The binder covers a surface of phosphopantetheine adenylyltransferase from Pseudonocardiaceae that combines a helical face with neighbouring strands and loops, and presents hydrophobic side chains, charged groups and exposed backbone.

Target sequence: MRAVFPGSFDPATQGHLNVVRRAAGMFDEVVVCVLTNPAKTGRLPLPERLALLGELTADLANVRVDSSAGRLLVDYCRAVGAGVVVRGVRGGGDLAHELPMAAANRDLSGIETLFLPADAGYGHISSTLVVAASQR

Starting binder: QDLDYFKDYFYNLENALLKGKLSKEKFIKIFKLFRKAFGLSSYSDKLDSKDFSNDDLIAFRKDIIDEV

All structures and changes in binding described here come from computation, and none has been measured at the bench. Each mutant is built on and compared with the reference, the best design so far, which is initially the starting binder.

The first mutant combines Y5->N, L33->F and F38->L. Binder Y5 lies against target P6, G7, L35, R87 and M101, L33 against target A103, and F38 against target A96 and H97. In comparison to the reference, this binder shows a predicted loss of affinity. No reliable binding arrangement emerges. Replacing the well-surrounded ring at position 5 with a small amide is a plausible cause, though it is not tested alone.

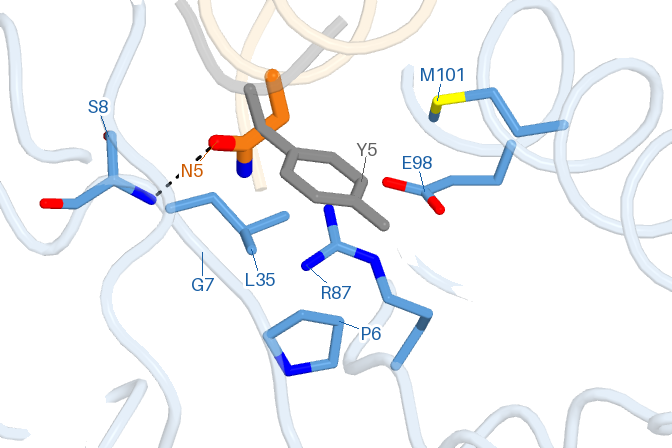
Y5->N near target P6, G7, L35, R87 and M101, with the old side chain gray, the new one orange and target residues blue. Only one of the repeated predictions is pictured each time, with dashes for its possible hydrogen bonds; some don't hold up in repeat predictions, and the text doesn't count them.

F38->L next appears with Y43->F and D56->E, exchanging the ring beside target H97 and two residues without lasting target contacts. Predicted recognition is about equal to that of the reference, which is retained. Leucine only grazes target A96 and H97, while binder K26 gains a salt bridge to target D107. The ring at position 38 seems dispensable in this setting.

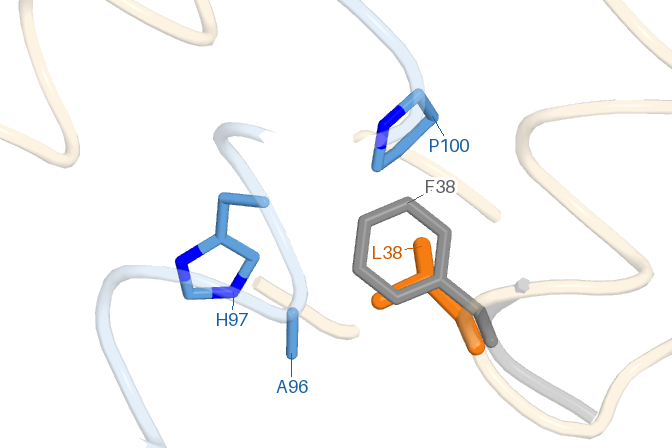
F38->L beside target A96, H97 and P100.

The substitutions Y11->N, K29->M and L33->V alter residues touching target N37, D107 and A103, respectively. This binder should bind less avidly than the reference. N11 keeps its neighbour and V33 shifts to target P100, but the uncharged M29 gives up the salt bridge to D107, which may account for the decline.

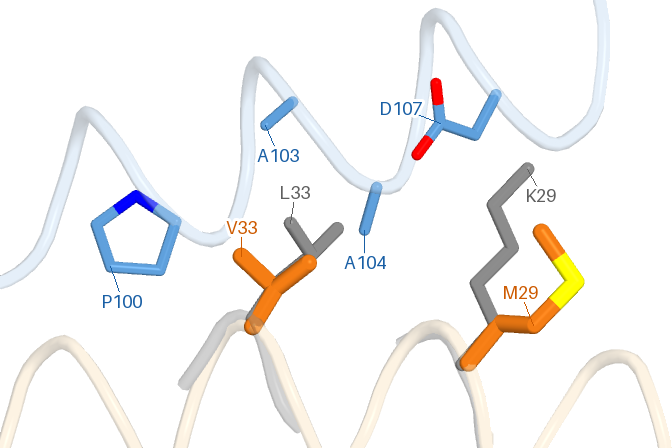
L33->V and K29->M near target P100, A103, A104 and D107.

Another mutant carries D4->E, Y5->F and E14->D. Binder D4 pairs with target K40 but lies near the like-charged target D10, Y5 occupies the pocket around target L35 and M101, and E14 makes no steady contact. The mutant shows a predicted gain in affinity and becomes the reference. F5 preserves the packing of tyrosine, while E4 keeps the salt bridge and rests on target S8. The longer acid may ease repulsion from D10, and the pocket may prefer a ring without a hydroxyl.

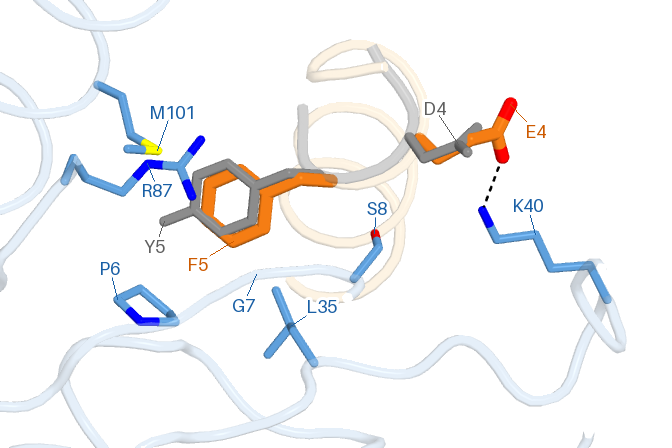
Y5->F and D4->E among target P6, S8, L35, K40, R87 and M101.

Y9->K, Y11->L, L22->M and F38->L are then introduced together. Binder Y9 lies on target L73 and M101 and hydrogen-bonds to N105; Y11 covers target N37 to A39, L22 grazes target L108, and F38 meets target H97. Predicted recognition is far poorer than in the reference, and the complex cannot be modelled with confidence. Since F38->L was tolerated earlier, suspicion falls chiefly on the charge placed against hydrophobic surface at position 9.

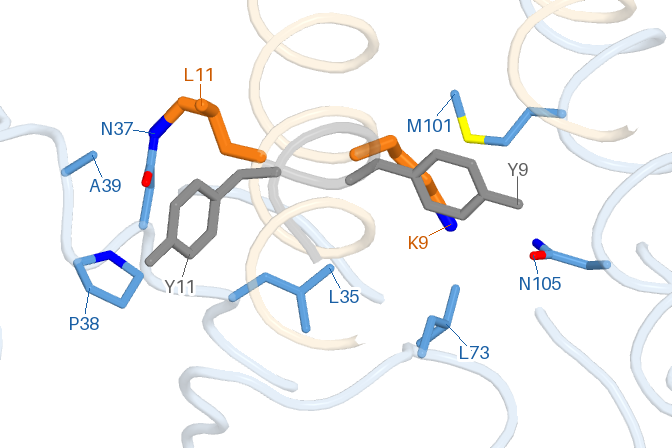
Y9->K and Y11->L near target N37, P38, L73, M101 and N105.

The next mutant combines L3->F, F5->Y, L13->F and K36->E. Binder F5 fills its pocket and L13 touches target L72, whereas L3 and K36 have no stable partners. It should bind less avidly than the reference. Y5 regains a backbone hydrogen bond to target S8, and F13 extends to target L108. These additions do not explain the decline, although it is consistent with a preference for phenylalanine at position 5.

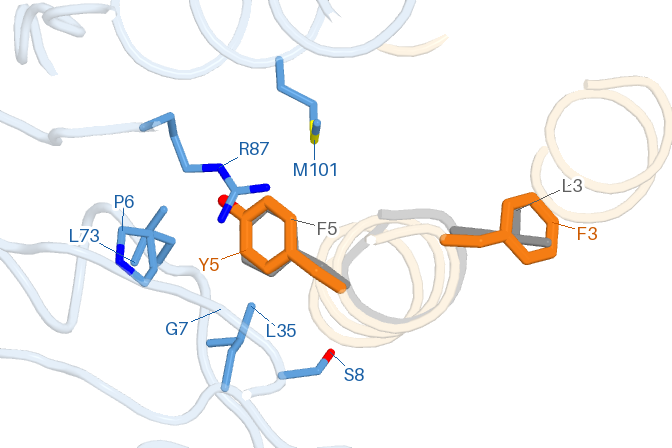
F5->Y and L3->F, with target P6, G7, S8, L35, R87 and M101.

D8->H, K29->V and L33->H replace the binder's salt-bridge partners for target K40 and D107 and a leucine resting on target A103 and A104. Relative to the reference, a loss of affinity is predicted. H8 hydrogen-bonds to the backbone of target N37, and H33 to D107, but both original salt bridges disappear, as does that from binder K26. The new bonds apparently fail to compensate.

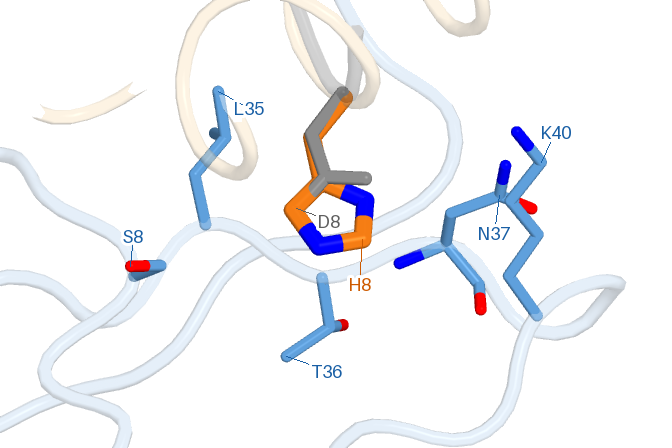
D8->H beside target L35, T36, N37 and K40.

Position 8 changes again in a mutant carrying K7->E, D8->S and L33->I. Binder K7 has no steady partner, D8 pairs with target K40, and L33 lies on target A103 and A104. Predicted recognition is improved, and this mutant becomes the reference. E7 takes over the salt bridge to K40, S8 hydrogen-bonds to the backbone of target L35 and N37, and I33 contacts target P100 and A103. Moving the acid probably lets a small hydroxyl fit against the loop without sacrificing the charge pair.

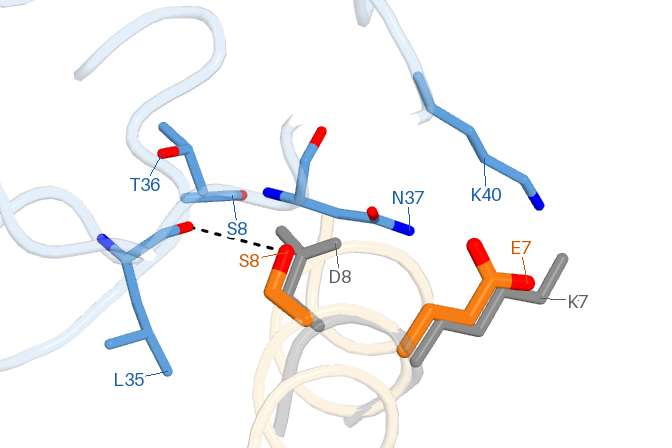
D8->S and K7->E beside target L35, T36, N37 and K40.

E4->L, K26->Y, F34->L and V68->S follow. In the reference, binder E4 now pairs with target R49 and K26 with target D107, while F34 covers target P100 and M101 and V68 touches target H97. This binder should bind far less avidly. Its placement on the target is unresolved, so the cost cannot be divided between the removed charges and the reduced hydrophobic bulk.

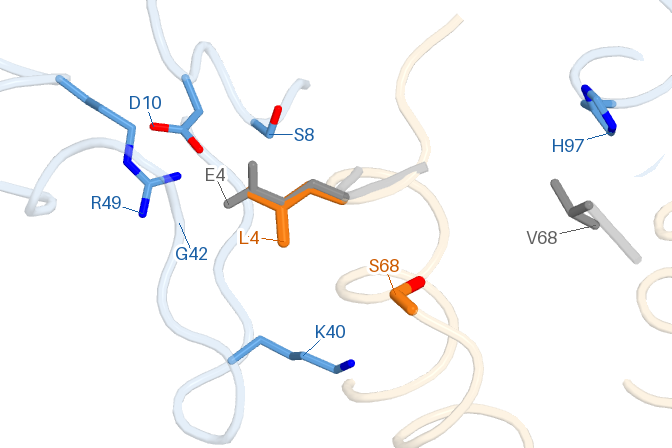
E4->L and V68->S, with target S8, D10, R49 and H97.

F5->W, S8->W and F34->W, accompanied by V68->T, alter the binder's contacts with the target pocket, the L35 to N37 loop, P100 and H97, respectively. A large loss of affinity is predicted. Each tryptophan finds target surface, but W5 loses target G7, W8 lacks the serine's bonds to L35 and N37, and T68 disengages. The bulky rings may prevent the binder from seating closely.

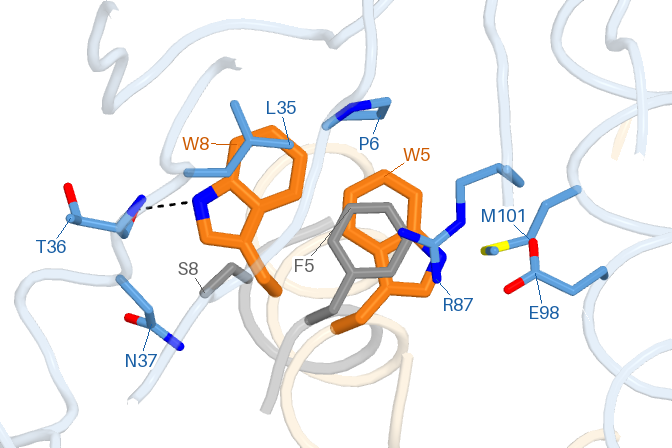
F5->W and S8->W among target P6, L35, T36, N37, R87 and M101.

A further mutant carries Y11->G, I30->V, R61->S and D63->K. Binder Y11 rests on target N37 and P38, and I30 on target A104, D107 and L108; the other two lack steady contacts. Predicted recognition is improved, making this the reference. G11 scarcely reaches the target, and V30 retains A104 and L108. Binder F5 and E7 gain backbone hydrogen bonds to target S8 and N37, suggesting that less bulk lets the first helix settle better, although no single substitution can be credited.

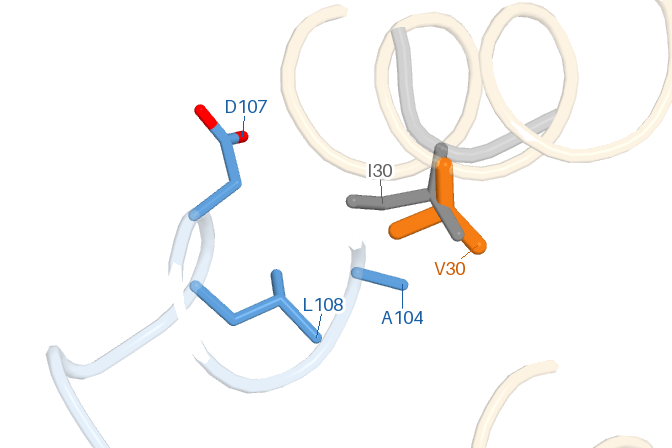
I30->V beside target A104, D107 and L108.

E4->D is next combined with K19->L, A37->I and F38->Y. Binder E4 pairs with target R49, K19 has no regular partner, and A37 and F38 touch target P100 and H97, respectively. The mutant should bind far less avidly than the reference. I37 and Y38 stay in contact, but D4 loses R49 while remaining near target D10. The shorter acid probably keeps the repulsion without the compensating attraction.

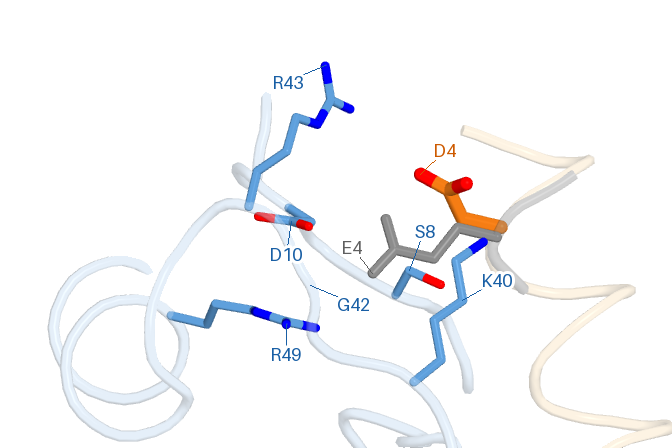
E4->D near target S8, D10, K40 and R49.

L13->K, A16->M, K29->R and A37->Y change two binder residues on target L72, the lysine paired with target D107, and the alanine on target P100. Predicted affinity falls far below that of the reference, and no dependable complex is obtained. Arginine preserves the charge, so a lysine against L72 or crowding at the two alanine sites seems the likelier cause.

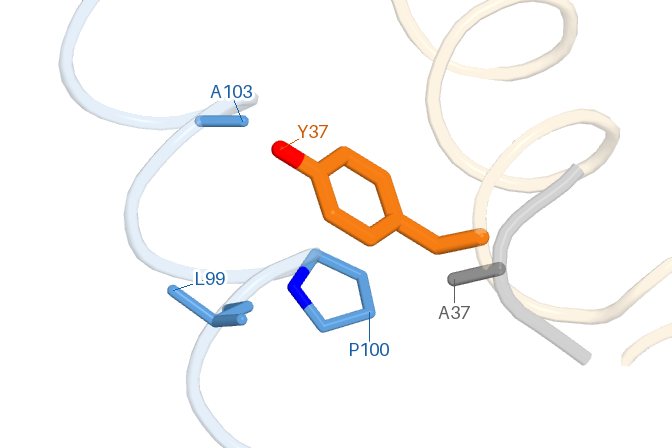
A37->Y beside target L99, P100 and A103.

The following mutant carries E4->Y, F5->L and N12->H, affecting the salt bridge to target R49, the pocket ring, and an asparagine bonded to the backbone of target T36, G70 and R71. Predicted recognition is far poorer than in the reference. H12 keeps those bonds and Y4 packs broadly, but the salt bridge is gone and L5 touches only target G7 and L35. Wider contact elsewhere seems unable to offset the missing charge and underfilled pocket.

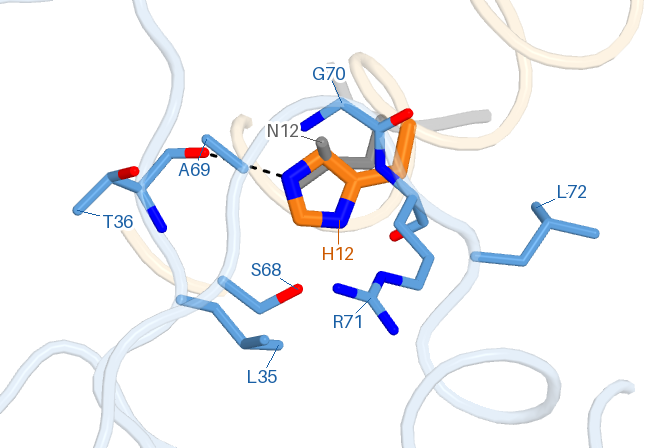
N12->H among target L35, T36, G70, R71 and L72.

E4->I, F6->H and F34->M replace the partner of target R49, a ring on target H97, E98 and M101, and another on target P100 and M101. This binder should bind far less avidly than the reference. M34 preserves its contacts, whereas I4 cannot pair with R49 and H6 retains only M101. Either loss could contribute.

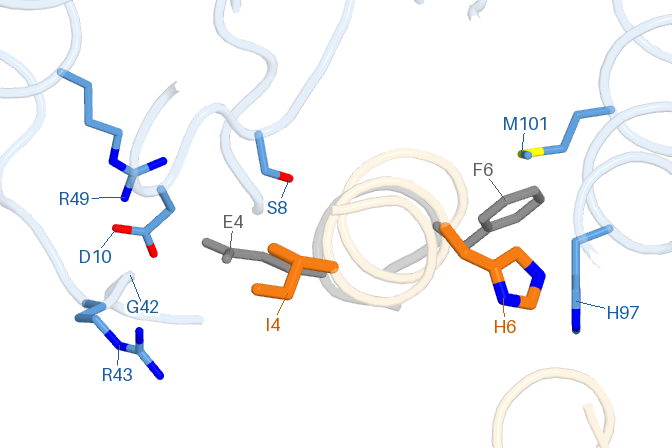
E4->I and F6->H, with target S8, D10, R49, H97 and M101.

F6->L, L13->Y and K29->N alter the same ring at position 6, the leucine on target L72, and the lysine paired with target D107. A loss of affinity is predicted relative to the reference. Y13 reaches target L108, but L6 loses target E98 and N29 disengages. The lost salt bridge and smaller hydrophobic side chain plausibly outweigh the added contact.

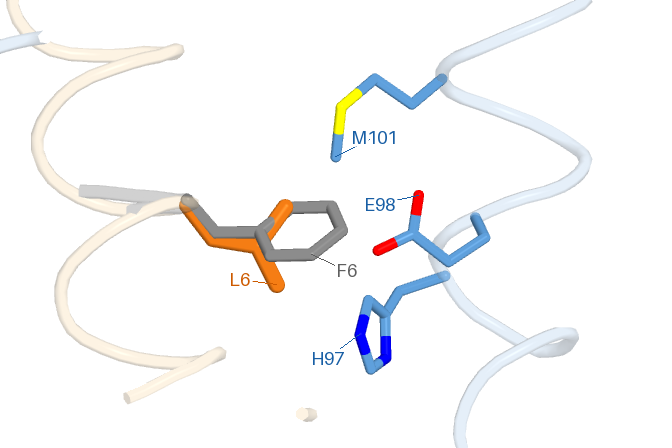
F6->L beside target H97, E98 and M101.

The best design overall is therefore the reference established with Y11->G, I30->V, R61->S and D63->K, which also inherits D4->E, Y5->F, E14->D, K7->E, D8->S and L33->I. Its interface is modelled with confidence, and its predicted binding is far better than that of the starting binder.

Final binder: QDLEFFESYFGNLDNALLKGKLSKEKFIKVFKIFRKAFGLSSYSDKLDSKDFSNDDLIAFSKKIIDEV

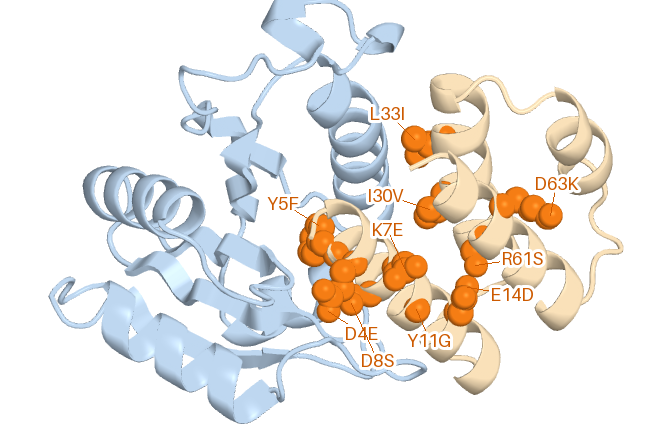
The final complex, with the target pale blue, the binder pale orange, and side chains that differ from the start shown as orange spheres.

Although every substitution is tested in combination, the predictions favor a recognisable pattern. The binder's first helix carries much of the interface, with phenylalanine at position 5 in the pocket of target P6, G7, L35, R87 and M101, and aromatic rings at 6 and 9 around M101. Glutamates at 4 and 7 suit target R49 and K40, while serine at 8 and asparagine at 12 bond to exposed loop backbone, and position 11 needs no side chain. Leucine at 13 and alanine at 16 cover target L72. On the second helix, the predictions favor lysine at 29 opposite target D107, and V30, I33, F34 and A37 across the target face from P100 to L108. They argue against shortening or neutralising the acid at 4, resizing the ring at 5, placing charges on hydrophobic patches, and adding bulk merely to touch more of the target.